A design review of nanobodies against a DUF1820 family protein

This site, on a DUF1820 family protein from Pseudomonadota, poses a problem of mixed chemistry. Its strands and loops set greasy side chains beside charged ones, and a binder has to cover nonpolar surface without leaving polar groups unpartnered. All structures and effects on binding described here come from computer modelling, not from experiment.

Target sequence: MKIKPNLYRINYINQNQVYELYAKQIVTDSLLGFMSISGILFDLSEGVVIDPIEEQLKHEFKDVEVLHIPLAHVLKVEEVKHKKSCKIKPLKPNAVVTPLSNQPGPQQ

Starting nanobody: QVQLQESGGGLEQPGGSLRLSCATSGVPVRIHNVGWYRQAPGKQRELVATFFMKKRKFYADFVEGRFTISRDNAKNTVYLQMNGLRPEDTAVYYCHANAQEPDDDEFYQYWGQGTQVTVSS

Numbering runs sequentially along each chain and follows no antibody scheme. Each step makes substitutions in the template, meaning the best nanobody so far, and is compared with it.

1. F107Y, in CDR3, makes predicted binding weaker. The template's Phe107 packs against target Asn11, Val18, Leu75 and Lys76, whereas the variant cannot be placed reliably. The added hydroxyl may be hard to accommodate in this arrangement of the interface. Phe107 stays.

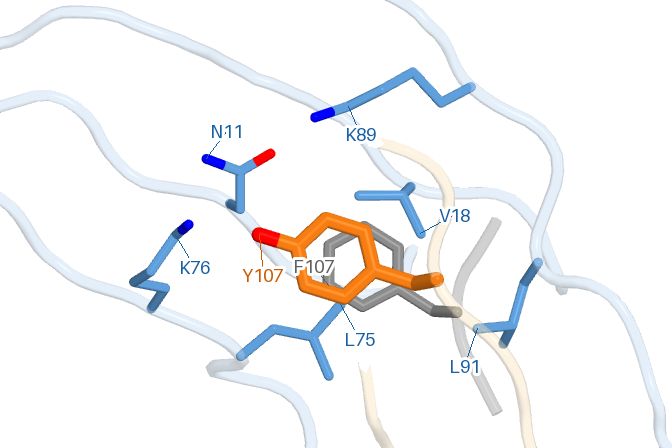
F107Y near target Asn11, Val18, Leu75 and Lys76, with the old side chain gray, the new one orange and target residues blue. Throughout, dashed lines are the polar contacts of just the one model drawn; the text counts only contacts that most of the models share.

2. R56Q in CDR2, with Y108V and Y110F in CDR3, leaves predicted affinity about the same. Binder position 56 has no steady contact either way, and position 108 goes from grazing target Asn94 to grazing Pro93 and Ala95. The pose shifts, with binder Phe110 now against target Ala95 and binder Phe52 against target Leu71. The extra packing brings no net benefit, and the template stands.

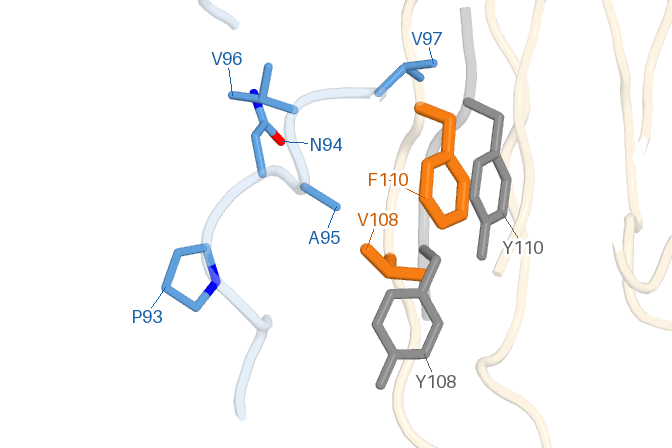
Y108V and Y110F beside target Pro93 through Val97.

3. With R30K in CDR1, F58N in CDR2 and F107E in CDR3, the nanobody is predicted to bind more weakly. No dependable pose emerges. Binder position 30 keeps its positive charge, which in the template lies near target Lys76. The other substitutions remove rings that covered target Gly33 and Leu71 (from Phe58) and the Leu75 patch (from Phe107). Lost nonpolar packing is a plausible cause, but the effects cannot be separated. None is kept.

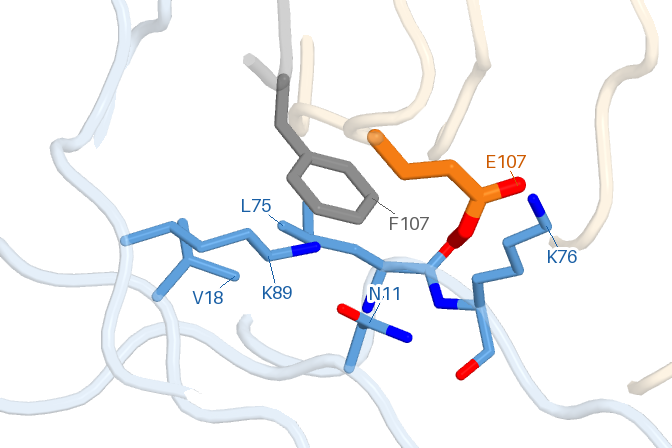
F107E with target Asn11, Val18, Leu75, Lys76 and Lys89.

4. N33Q in CDR1, F58N and D105Q in CDR3 leave predicted binding essentially unchanged. In a shifted pose, the longer amide at binder position 33 hydrogen-bonds to the backbone of target Leu71 and Val74 instead of Val74 and Leu75. Binder Asn58 trades ring packing for hydrogen bonds to target Thr28, while Gln105 loses the salt bridge to target Lys87. Gains and losses seem to cancel, so the template remains.

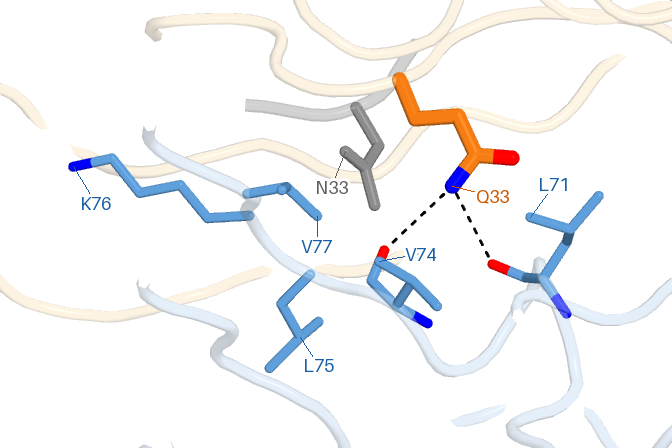
N33Q with target Leu71 and Val74 through Val77.

5. Predicted affinity is lower with Y110W. The template's Tyr110 has no steady target contact, yet the tryptophan variant has no trustworthy pose. The contacts do not explain this, although the larger ring could disturb CDR3. Tyr110 stays.

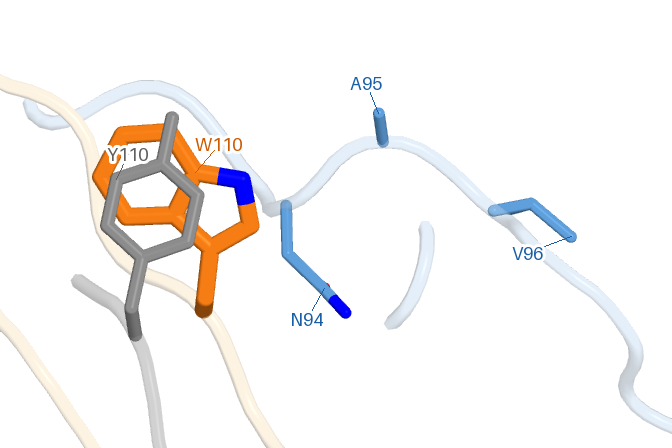
Y110W beside target Asn94, Ala95 and Val96.

6. R56I makes predicted binding stronger. Neither side chain touches the target steadily, but the pose shifts. Binder Phe52 leaves target Thr28 and gains Val74, binder Met53 reaches target Glu78, and binder Phe58 takes up target Thr28. Binder Asn33 loses its hydrogen bonds to the target backbone. The benefit appears indirect, perhaps because a branched nonpolar residue seats CDR2 differently. This becomes the template.

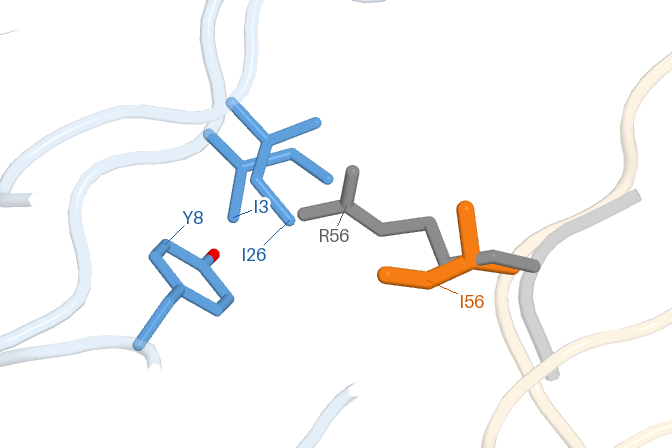
R56I with target Ile3, Tyr8 and Ile26.

7. F107Y, now alongside Ile56, is predicted to bind much more weakly. The template's Phe107 still lies against target Asn11, Val18, Leu75 and Lys76, and the tyrosine variant again has no convincing placement. The change in CDR2 evidently does not suffice to accommodate the hydroxyl, and the substitution is dropped.

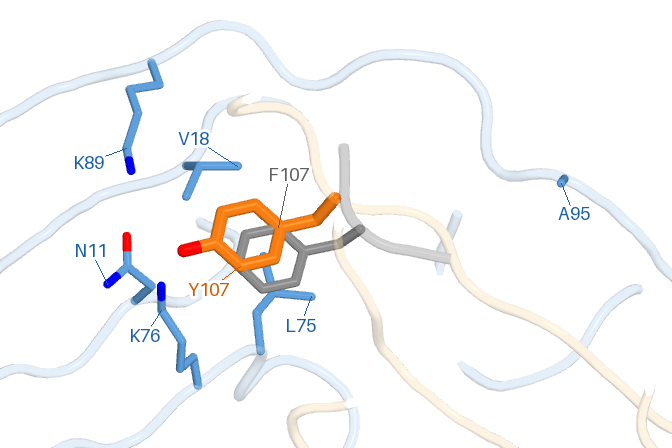
F107Y among target Asn11, Val18, Leu75, Lys76 and Ala95.

8. After Q109H in CDR3, predicted affinity is far lower. The template's Gln109 only brushes target Ile13, Ala95, Val96 and Val97, and the variant's position on the target is uncertain. Such light contacts do not account for so large a loss, though a rigid ring may fit worse than a flexible amide. Gln109 stays.

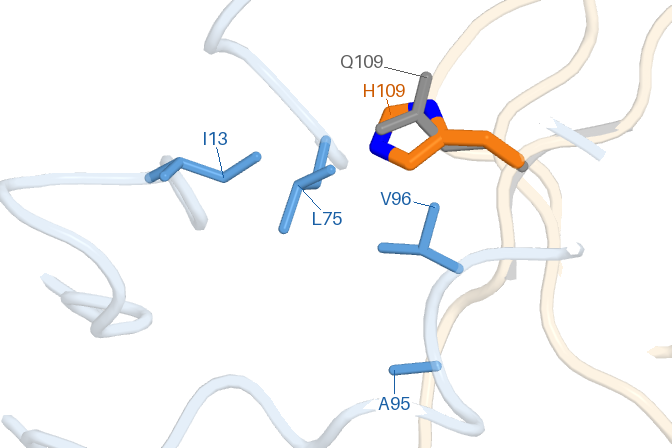
Q109H, laid onto the template's pose, with target Ile13, Leu75, Ala95 and Val96.

9. F52Y and I56V in CDR2, with Y108R, make predicted binding much weaker. The model finds no secure pose. In the template, Phe52 sits on target Met35, Val74 and Val77, a greasy surface that may suit a hydroxyl poorly. Binder Tyr108 packs along target Asn94, Ala95 and Val97 and forms a backbone hydrogen bond with Ala95, while Ile56 has no steady contact. Any of the substitutions could be responsible, and all are discarded.

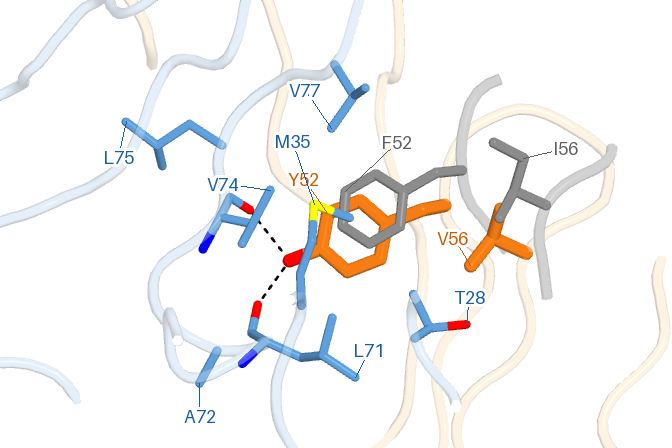
F52Y and I56V with target Thr28, Met35, Leu71, Val74 and Val77.

10. The variant carrying M53S and K55T in CDR2, plus Q109L, is predicted to bind more weakly. Its pose is unresolved. Serine is probably too short to copy binder Met53's packing on target Val77, Glu78 and Glu79, and threonine cannot replace binder Lys55's salt bridge to target Glu79. Leucine also displaces the lightly engaged binder Gln109, so no single cause is established. The template is unchanged.

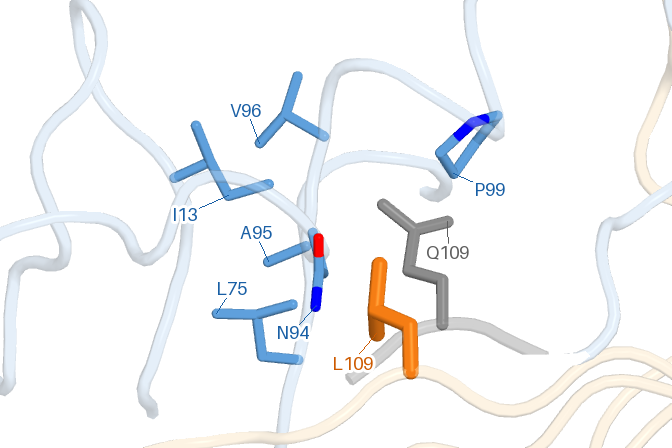
Q109L with target Ile13, Leu75, Ala95, Val96 and Pro99.

11. F58Y gives lower predicted affinity. The binder's ring moves from target Thr28, Met35 and Leu71 to Gly33 and Leu71 as the pose shifts. Binder Phe52 gains target Leu71, and binder Asp105 regains its salt bridge to target Lys87. In this setting those gains apparently fail to offset the displaced ring. Phe58 stays.

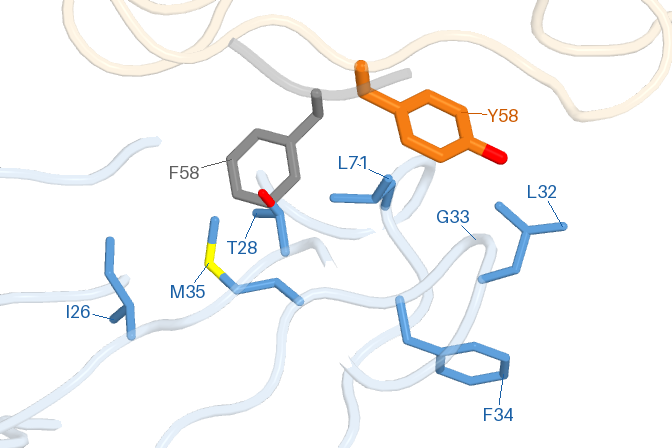
F58Y with target Thr28, Gly33, Met35 and Leu71.

12. Predicted binding is weaker with H32N in CDR1. The template's His32 rests against target Lys76, whereas the asparagine variant cannot be positioned with confidence. A small amide probably offers the long lysine side chain less surface than a ring does. His32 is retained.

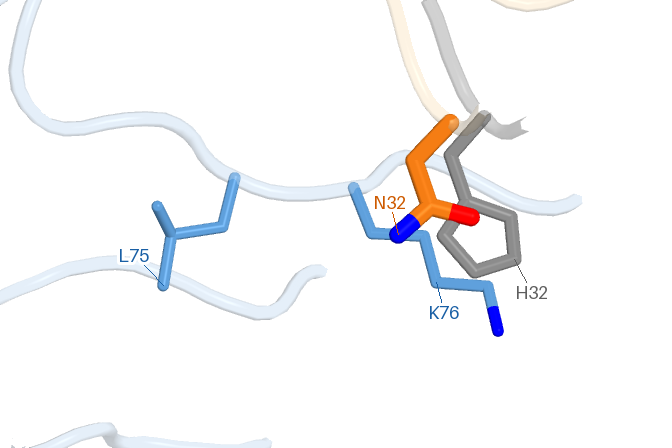
H32N beside target Leu75 and Lys76.

13. With N33I, F58Y and F107Y together, the nanobody is predicted to bind far more tightly. Where binder Asn33 merely grazed target Leu75, Ile33 packs across Val74, Leu75 and Lys76, matching a nonpolar side chain to a largely nonpolar stretch. Binder Tyr107 gives up target Val18 but hydrogen-bonds to Asn11, and binder Tyr58 keeps only target Leu71. Binder Phe52 adds target Thr28 and Leu71, and binder Ile56 reaches target Tyr8, although some packing elsewhere is lost. Each tyrosine was unfavorable alone, so context matters. Ile33 may supply that context, but it is never tested by itself and the gain belongs to the set. All three enter the template.

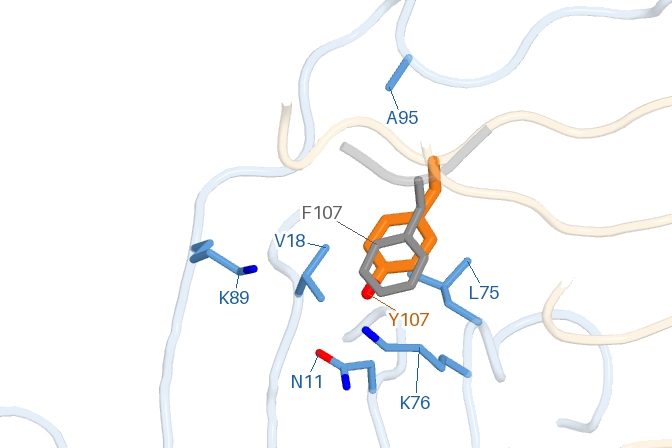
F107Y with target Asn11, Val18, Leu75, Lys76 and Lys89.

14. E106D in CDR3 leaves predicted affinity about level. The shorter acid preserves the packing on target Lys92 and Ala95 and the salt bridge to Lys92, suggesting that either length serves. The template keeps Glu106.

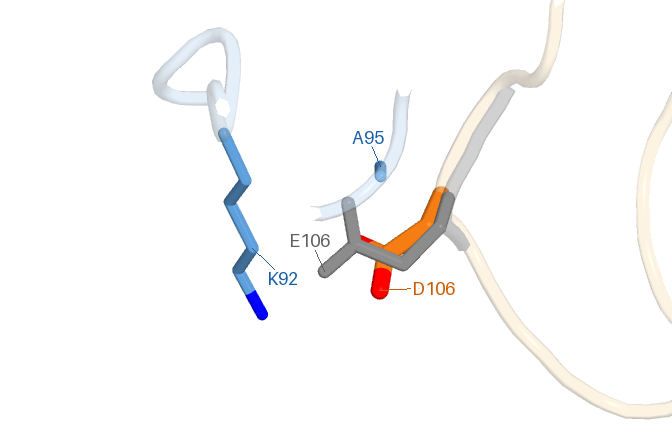
E106D with target Lys92 and Ala95.

15. Y107S makes predicted binding far weaker. The template's Tyr107 hydrogen-bonds to target Asn11 and packs on Asn11, Leu75 and Lys76, but the serine variant has no reliable pose. Serine keeps a hydroxyl without the ring, so aromatic bulk and reach seem to be what this patch needs. Tyr107 stays.

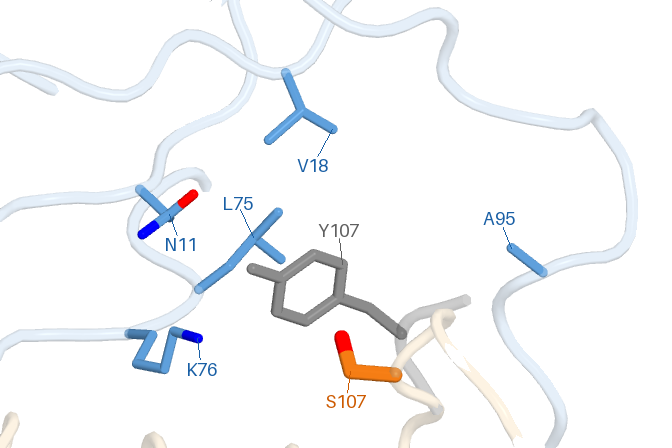
Y107S, laid onto the template's pose, with target Asn11, Val18, Leu75 and Lys76.

16. Predicted affinity is higher with N98K in CDR3. Binder Asn98 hydrogen-bonds to the backbone of target Val74. Lysine keeps that link, reaches the backbone of Ala72 and packs on Leu75. Its amine likely suits backbone carbonyls while its hydrocarbon stem suits the leucine. This apparently outweighs losing binder Tyr107's hydrogen bond to target Asn11 and binder Arg45's packing on target Pro104. Lys98 joins the template.

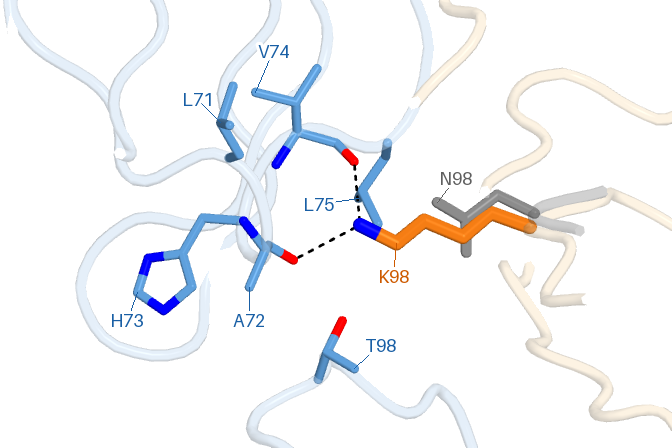
N98K with target Leu71 through Leu75 and Thr98.

17. K57S in CDR2 makes little difference to predicted binding. Binder position 57 hydrogen-bonds to target Thr28 through its own backbone, which serine does equally well. The template keeps Lys57.

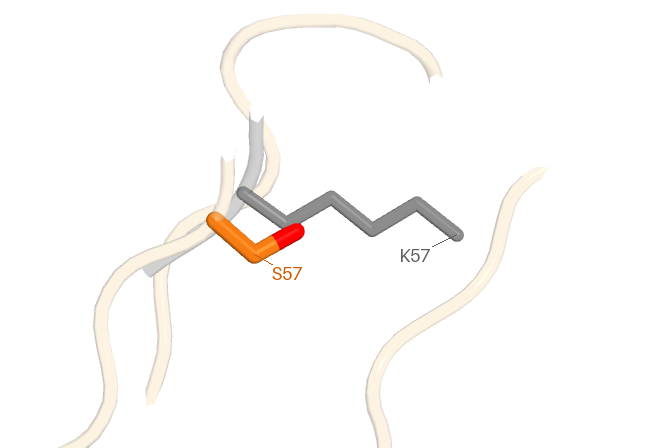
K57S, with no target residue close enough to be drawn.

The best design overall is the template from step 16, carrying N33I, R56I, F58Y, N98K and F107Y. Its interface is modelled with confidence, and it is predicted to bind far more tightly than the starting nanobody.

Final nanobody: QVQLQESGGGLEQPGGSLRLSCATSGVPVRIHIVGWYRQAPGKQRELVATFFMKKIKYYADFVEGRFTISRDNAKNTVYLQMNGLRPEDTAVYYCHAKAQEPDDDEYYQYWGQGTQVTVSS

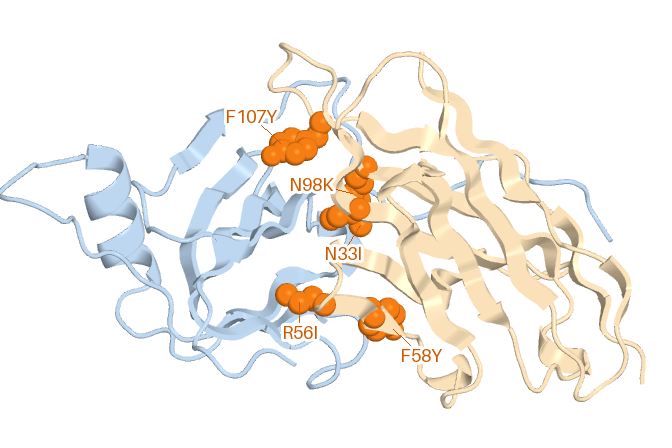
The final complex, with the target pale blue, the binder pale orange and side chains that differ from the start as orange spheres.

The predictions favor a binder centered on target Leu71 through Val77. That stretch is met by aliphatic Ile33, by rings at binder positions 32, 52 and 107, and by Lys98, whose long side chain both packs and donates hydrogen bonds to the target backbone. Alongside it, nonpolar binder Met53 and Ile56 cover target Tyr8, and Tyr58 covers target Thr28 and Leu71. Complementary charges complete the interface, with binder Lys55 facing target Glu79 and an acid of either length at binder position 106 facing target Lys92.

The predictions discourage small polar residues at binder positions 32 and 107, and also His109 and Trp110, even though the residues those two replace make little contact. Combinations that alter binder Phe52, or Met53 and Lys55, also fare poorly. Tyrosines at binder positions 58 and 107 are favored only together and with Ile33, so they are best carried over as that set.